# Changing a minibinder against a histidine triad protein

The target is a histidine triad (HIT) protein from Alteromonadales.

Target sequence: MTVVEQIVRREVDAVILYETDNVIAFLDHDPINLGHALICPKKPYHDFIDVPEDVMAEILLVARAIYRKIVKKYSSEGVSLLQNNGSFNELKHFHLHIFPRFNNDGFRWVSAEMGLQSMVKLQAEAIGLGDDGFV

Starting binder sequence: MNKITKYNYIDDAEIRVTVEKKDGKYIITLTIEKDGEETEREATLPADLGYSIMELLDEVLDELF

Predicted complex (target, then binder):
């Protein structure tokens, strides 16, 4: 049983913001910035590709609602969304992070220092990524 | 999506507003939970009227404040 399932059952305390048929959203107790929320399916789907499309649609509706409340409450410079899959999903339960962003807030991309890629290198990299006919 | 609950937290009270679409109706539930006690009130409206209740409530609150 995942911690998100325990929150759905009220077995673990959380500050819940929204709940729908298939989705629950609550504040992260270890936030990147104050107002950081997690938006989760109630069922323990692990990865992005495991979440049914109708459930993902509900997640995105809730995300848009929280986005508007974040901008209003914090007057933030922006909003970031992030979702980890595979071994980087430490909860073992799909959770979409959403949180306010401020100039100099210390959150940023850290890369492997690959540098700028030429058009030729990008075209080579695209092999096998765009061939399935979907947009 | 047939059901949504919004939460607000005021002075250690948890306030929930649930709207559920069911059988051509909106079922609107207001729940206030404080100090282990829960108060709940429910209204049922035809689906075409539920939206109007939210507008009416907003107007009444503006007149009081």
């Amino acid at each position: 049983m995942t911690v998100v399932e325990q929150i759905v059952r009220r077995e673990v305390d959380a500050v819940i913001l929204y709940e729908t048929d298939n989705v629950i959203a609550f504040l992260d107790h270890d936030p990147i910035n104050l107002g950081h929320a997690l938006i989760c399916p109630k069922k323990p789907y692990h990865d992005f590709i495991d979440v049914p499309e109708d459930v993902m649609a509900e997640i995105l509706l809730v995300a848009r609602a929280i986005y508007r409340k974040i901008v209003k409450k914090y007057s933030s410079e922006g909003v970031s969304l992030l979702q980890n899959n595979g071994s980087f999903n430490e909860l073992k339960h799909f959770h979409l992070h959403i949180f306010p962003r401020f100039n100099n807030d210390g959150f940023r991309w850290v890369s492997a220092e690959m540098g700028l890629q030429s058009m030729v290198k990008l075209q080579a990299e695209a092999i096998g990524l765009g061939d399935d006919g979907f947009v | 999506m047939n059901k949504i609950t919004k939460y607000n937290y005021i002075d250690d009270a948890e306030i929930r507003v649930t709207v559920e679409k069911k059988d051509g109706k909106y079922i609107i539930t207001l729940t206030i939970e404080k100090d282990g006690e829960e108060t709940e009130r429910e209204a049922t409206l035809p689906a075409d009227l539920g939206y109007s209740i939210m507008e009416l409530l907003d107007e009444v609150l503006d007149e009081l404040f």

Every structure and every shift in binding described here is a computational prediction, not a laboratory observation.

## The binder's first strand

Which way does predicted affinity move when we change Lys3 to Pro and Tyr7 to Phe, both in the binder's first strand? Downward. Neither the starting binder nor this variant has a reliable placement on the target, so contacts cannot tell us why. Proline removes a backbone NH and phenylalanine a hydroxyl, and either loss could matter. The starting sequence remains our working design, the one each step must beat.

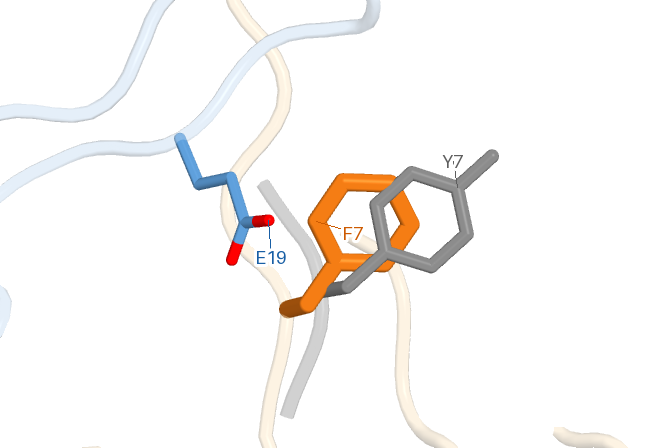
Tyr7 to Phe near the target's Glu19, with the old binder laid onto the new pose; old side chains are gray, new ones orange and target residues blue. Each close-up shows one of several predicted models, with close polar atoms joined by dashes; a bond that most other predictions lack is treated as absent in the text.

Is Tyr9 to Gln, farther along that strand, good or bad for binding? Bad, the model says. An aromatic ring gives way to a flexible polar side chain, but the binder's position is uncertain with either, so we cannot name a lost contact.

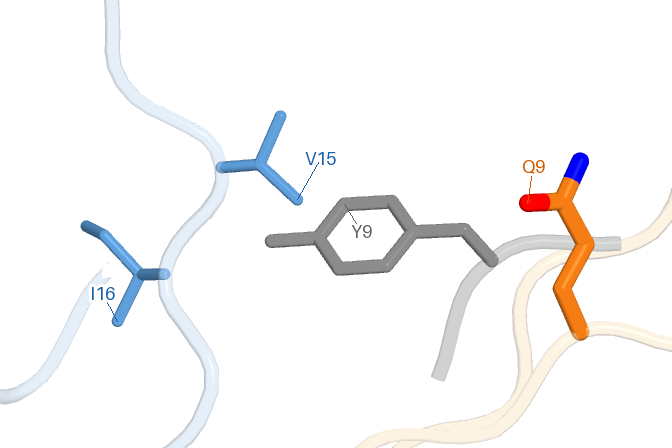
Tyr9 to Gln, with the target's Val15 and Ile16.

Can a variant with Thr5 to Gln and Tyr7 to Gln out-bind the working design? No, it is predicted to fall short. Both original residues suit β-strands well, which may matter, but there is still no trustworthy complex to inspect.

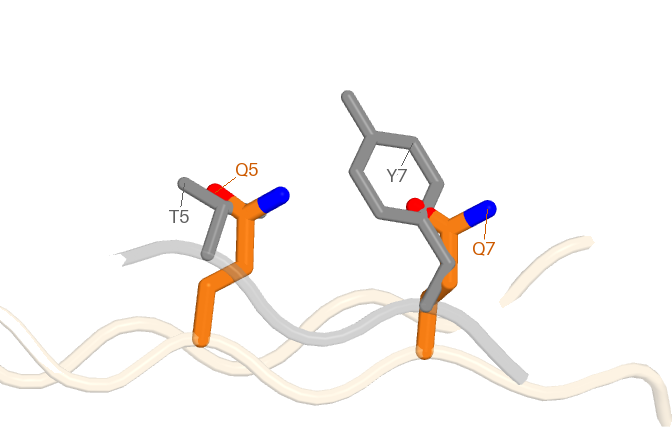
Thr5 to Gln and Tyr7 to Gln, with the old binder laid onto the new pose and no target residue close enough to draw.

If we pass over Ile4 to Tyr, do we miss a better binder? No, it is expected to bind about the same. The larger ring leaves the placement unresolved, and we keep Ile4.

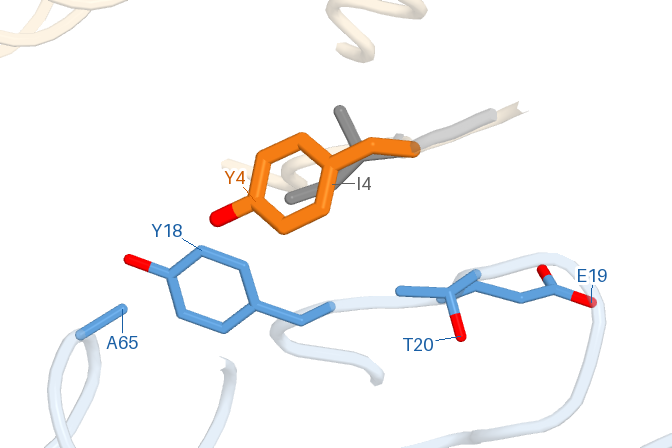
Ile4 to Tyr, with the target's Tyr18, Glu19, Thr20 and Ala65.

Is it harmful or helpful to combine Asn2 to Trp, in the loop before the strand, with Ile4 to Thr and Tyr7 to Phe? Harmful to the modelled complex. With three changes and no dependable pose, we cannot divide the blame.

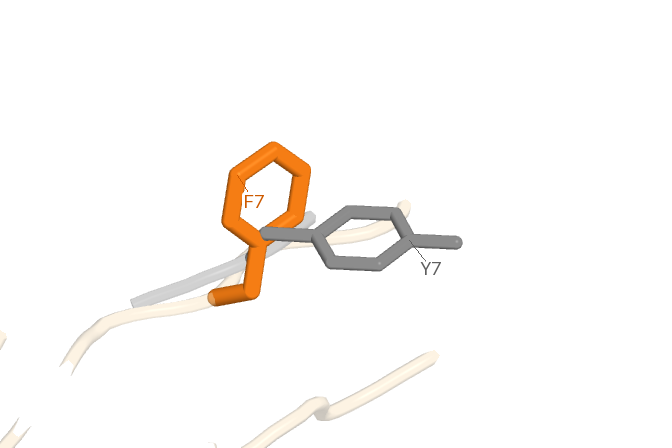
Tyr7 to Phe, with the old binder laid onto the new pose and no target residue close enough to draw.

Does Tyr7 to Asn, on its own, enhance binding? No, it reduces predicted binding. The pose stays uncertain, but this step isolates position 7 and suggests that a small amide cannot replace the aromatic ring.

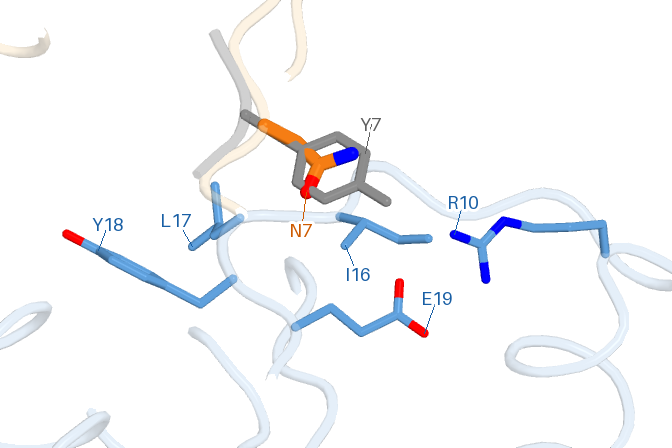
Tyr7 to Asn, with the target's Arg10 and Ile16 through Glu19.

## The strand, loops and helix

Where does computed affinity go with Ala47 to Ser, in a binder loop? Sharply upward, and this becomes the working design. Ser47 makes no lasting contact with the target, so the effect is presumably indirect, perhaps through the loop's shape. We now have a credible complex, in which the binder's first strand pairs with the target's strand running from Leu17 to Thr20.

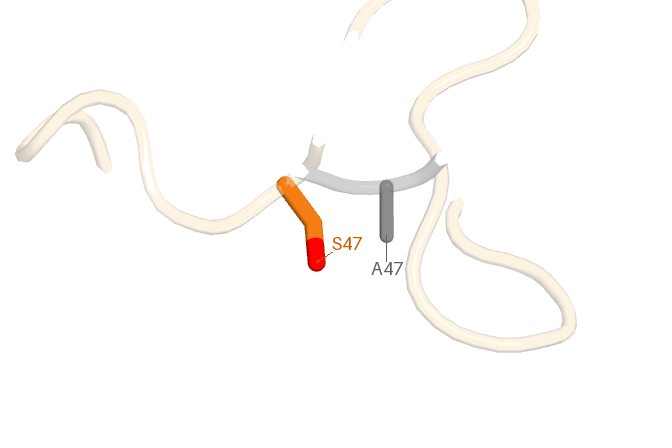
Ala47 to Ser, with no target residue close enough to draw.

Are Thr5 to Asn and Tyr9 to Trp in the strand, together with Glu59 to Asp in the helix, good or bad for binding? Very bad, by prediction. In the working design, Thr5 makes a backbone hydrogen bond with the target's Glu19. Tyr9 rests against the target's Val15 and Ile16 and hydrogen-bonds to the Ile16 backbone, while Glu59 has no stable contact. The variant loses its defined pose. Asparagine may weaken the strand or tryptophan may fit poorly, but this step cannot separate the three changes.

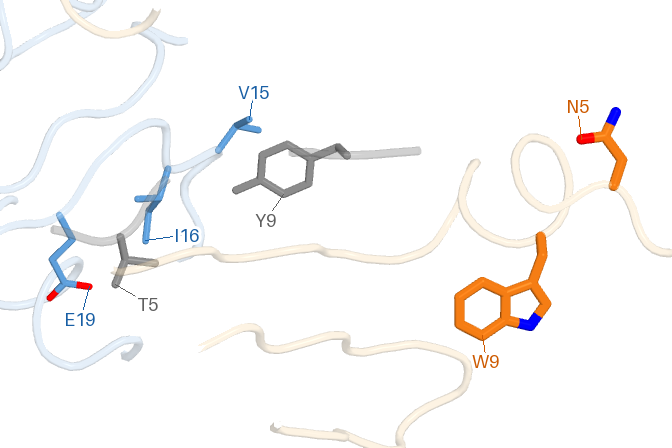
Thr5 to Asn and Tyr9 to Trp near the target's Val15, Ile16 and Glu19, with the variant laid onto the earlier design's pose.

Can the loop change Leu49 to Ile beat the working design? No, it is predicted to fall far short. Neither side chain holds on to the target, and the binder's Asp58 even gains a salt bridge to the target's Lys69. The contacts do not explain the loss.

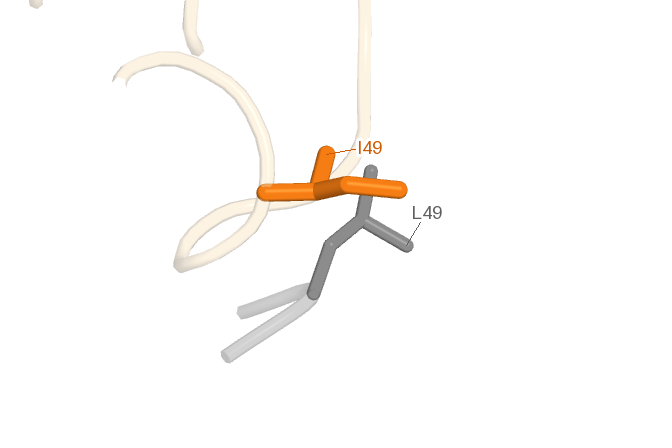
Leu49 to Ile, with the old binder laid onto the new pose and no target residue close enough to draw.

Would skipping Asp58 to Asn, in the binder's helix, cost us a better binder? No, computed binding declines steeply. Asp58 only grazes the target's Tyr18, Ala65, Arg68 and Lys69, and Asn58 keeps no consistent contact at all. The two side chains are nearly the same size, so the likely difference is negative charge, which suits the nearby arginine and lysine.

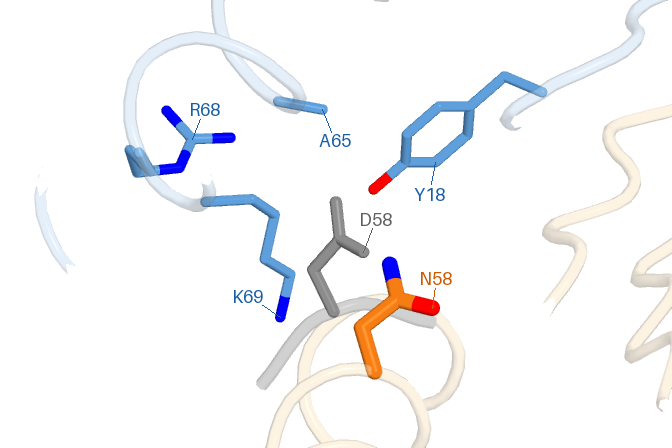
Asp58 to Asn, with the target's Tyr18, Ala65, Arg68 and Lys69.

Does Tyr7 to Asp harm or help the complex? It does severe harm in the model. Tyr7 hydrogen-bonds to the target's Arg10 and Glu19, lies against Ile16 and Leu17, and pairs its backbone with Leu17. With aspartate, the binder can no longer be placed reliably. Like asparagine and glutamine before it, aspartate probably lacks the reach and broad nonpolar face this site calls for.

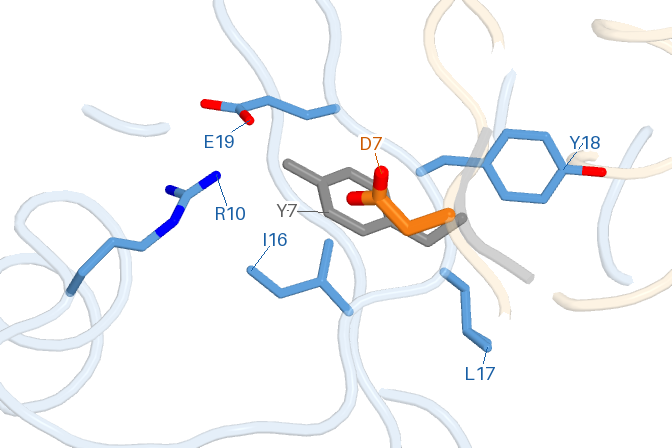
Tyr7 to Asp near the target's Arg10 and Ile16 through Glu19, with the variant laid onto the earlier design's pose.

Does Asn2 to Lys strengthen binding? No, predicted binding is much weaker. Both residues make a backbone hydrogen bond to the target's Asp21, and the variant adds a salt bridge between binder Asp58 and target Lys69. Again the contacts offer no explanation, and again an extra salt bridge is no guarantee of improvement.

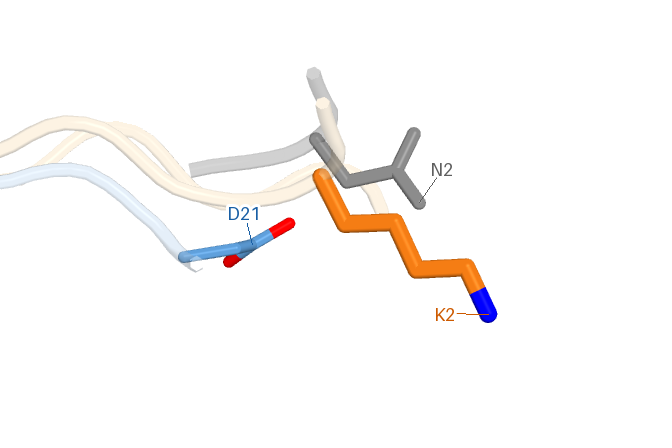
Asn2 to Lys, with the target's Asp21.

In which direction does Lys6 to Tyr push predicted affinity? Far downward. Lys6 leans on the target's Tyr18 but sits close to the like charge of its Lys69. Tyrosine removes that repulsion, yet the variant has no dependable pose. A rigid ring may be too bulky for this spot.

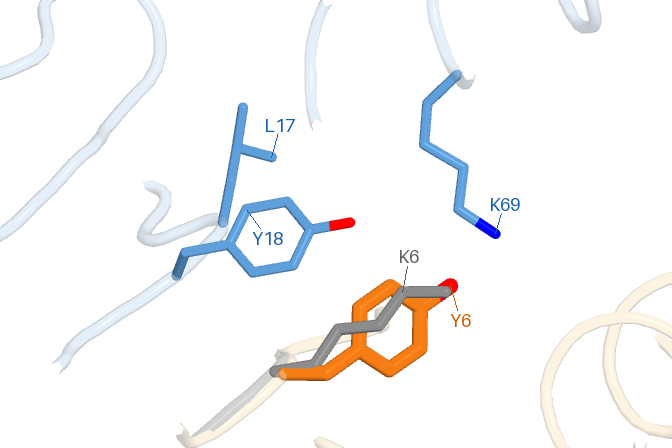
Lys6 to Tyr, with the target's Leu17, Tyr18 and Lys69.

## Around the target's Tyr18 and Lys69

Is Glu40 to Ile, in the binder's fourth strand, plus Asp58 to Glu good or bad for binding? Good, in the prediction, and both changes enter the working design. Position 40 has no sustained target contact before or after. Where Asp58 only brushed the surface, Glu58 packs against the target's Tyr18, hydrogen-bonds to it and forms a salt bridge with Lys69. The same charge on a longer arm is a plausible explanation, though Ile40 may contribute too.

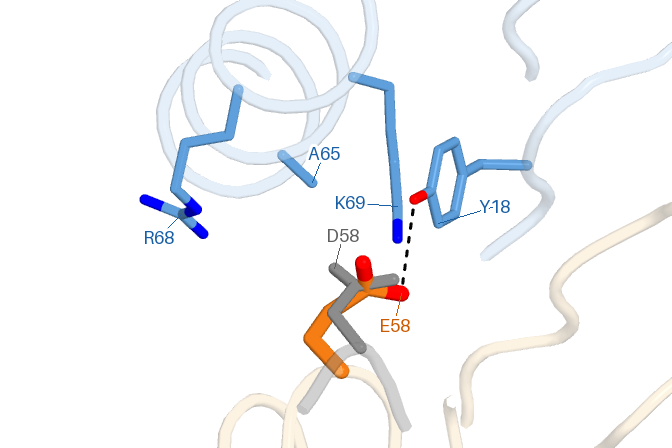
Asp58 to Glu, with the target's Tyr18, Ala65, Arg68 and Lys69.

Can the binder's Leu61 to Glu, one helical turn along, out-bind the working design? No, it falls well short in the model. Neither residue at this position engages the target steadily. The binder's Asp62 gains contact with the target's Lys72, but Glu58 loses both its hydrogen bond and its packing with Tyr18. The new charge seems to unsettle a neighbor without finding a partner of its own.

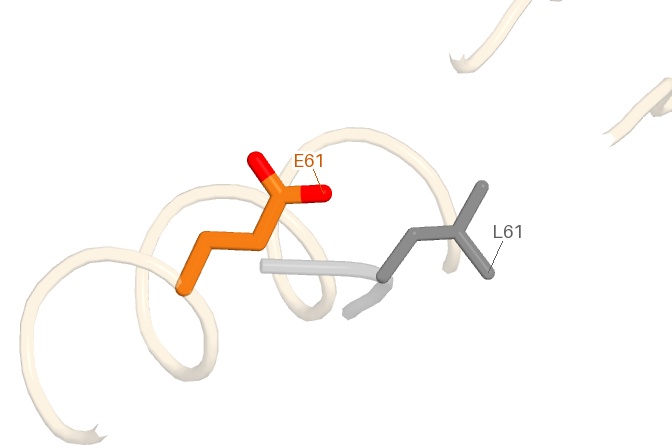
Leu61 to Glu, with the old binder laid onto the new pose and no target residue close enough to draw.

If we set aside Ile4 to Val, Lys6 to Ser and, in the helix, Ile53 to Pro, do we miss a better binder? Yes, the variant is predicted to bind better, so all three go forward. Val4 keeps contact with the target's Thr20 but gives up Tyr18. Ser6 still touches Tyr18, without placing a positive charge beside Lys69. Position 53 makes no regular target contact either way.

The helix also sits differently. Binder Met54 now packs against the target's Val62 and Ala65, and Leu57 against Tyr18, while Glu58 loses its links to Tyr18 and Lys69. Smaller strand side chains may make room for this nonpolar packing, but no single change can claim the gain.

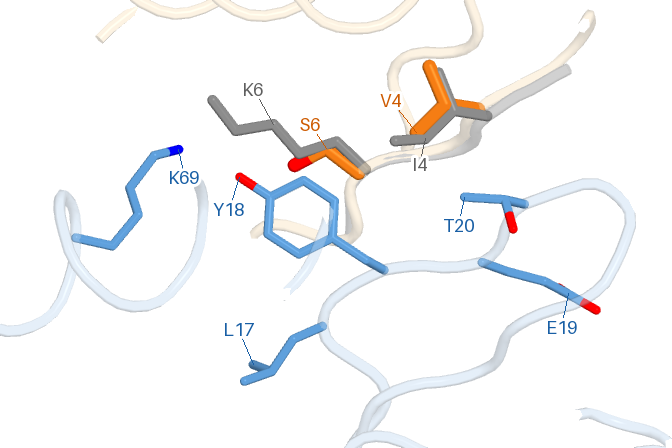
Ile4 to Val and Lys6 to Ser, with the target's Leu17 through Thr20 and Lys69.

Is Ile10 to Val, in the first strand, harmful or helpful? Neither; it is computed to be roughly neutral. Both are branched nonpolar residues, and neither keeps contact with the target. Ile10 stays.

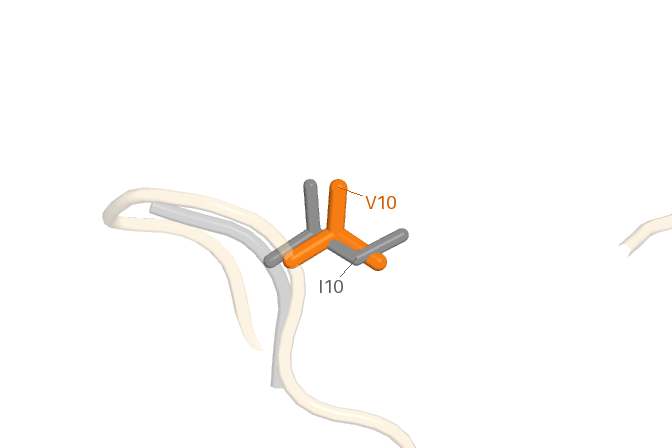
Ile10 to Val, with no target residue close enough to draw.

Does the binder's Leu61 to Glu enhance binding when made in the present working design? Yes, it improves predicted binding, and we keep it. Leu61 now lightly touches the target's Tyr18 and Lys69, and Glu61 forms a salt bridge with that lysine. Binder Met54 adds packing on Tyr18, although Tyr7 loses its hydrogen bond to Glu19. Why does the same change fare differently here? Probably because the helix has shifted and Glu58 no longer claims Lys69, leaving the new charge a partner within reach.

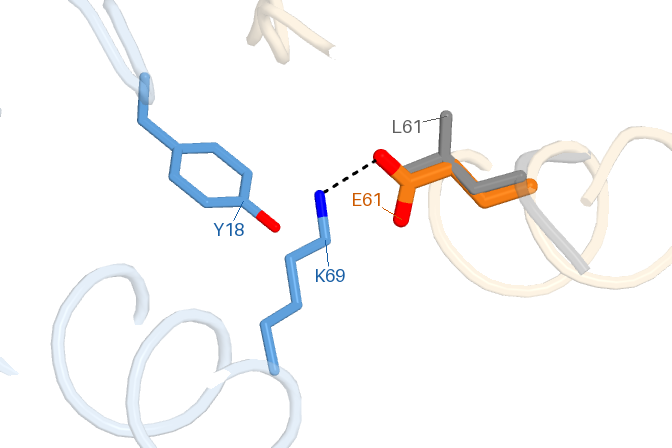
Leu61 to Glu, with the target's Tyr18 and Lys69.

## What this target wants

That variant is the best design overall, predicted to bind far better than the start and with a confidently modelled interface.

Final binder sequence: MNKVTSYNYIDDAEIRVTVEKKDGKYIITLTIEKDGEETIREATLPSDLGYSPMELLEEVEDELF

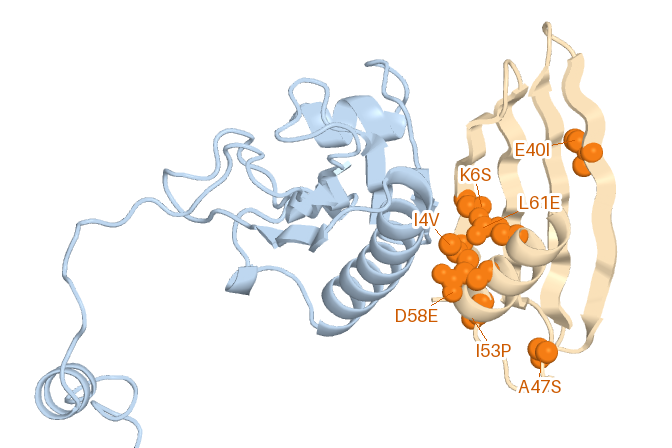
The final complex, with the target pale blue, the binder pale orange and side chains that differ from the start as orange spheres.

The predictions favor a binder strand paired with the target's, with backbone hydrogen bonds from binder residues 3, 5 and 7 to the target's Asp21, Glu19 and Leu17. They favor tyrosines at binder positions 7 and 9, which cover the target's Val15 to Leu17 and hydrogen-bond to Arg10 and the Ile16 backbone. Small side chains at 4 and 6 suit Thr20 and Tyr18, though they are tested only as part of a group.

On the binder's helix, the predictions favor nonpolar Met54 and Leu57 against the target's Tyr18, with Met54 also reaching Val62 and Ala65. Beside them belong long acidic side chains: Glu58 for the target's Arg68, and Glu61 for Lys69, which also hydrogen-bonds to binder Asn8. Away from the contacts, the model prefers Ser47 and Leu49.

The predictions argue against small polar residues at binder position 7, glutamine at 9, a bulky ring at 6, lysine at 2, neutral asparagine at 58, and a charge at 61 unless the target's Lys69 is available to meet it.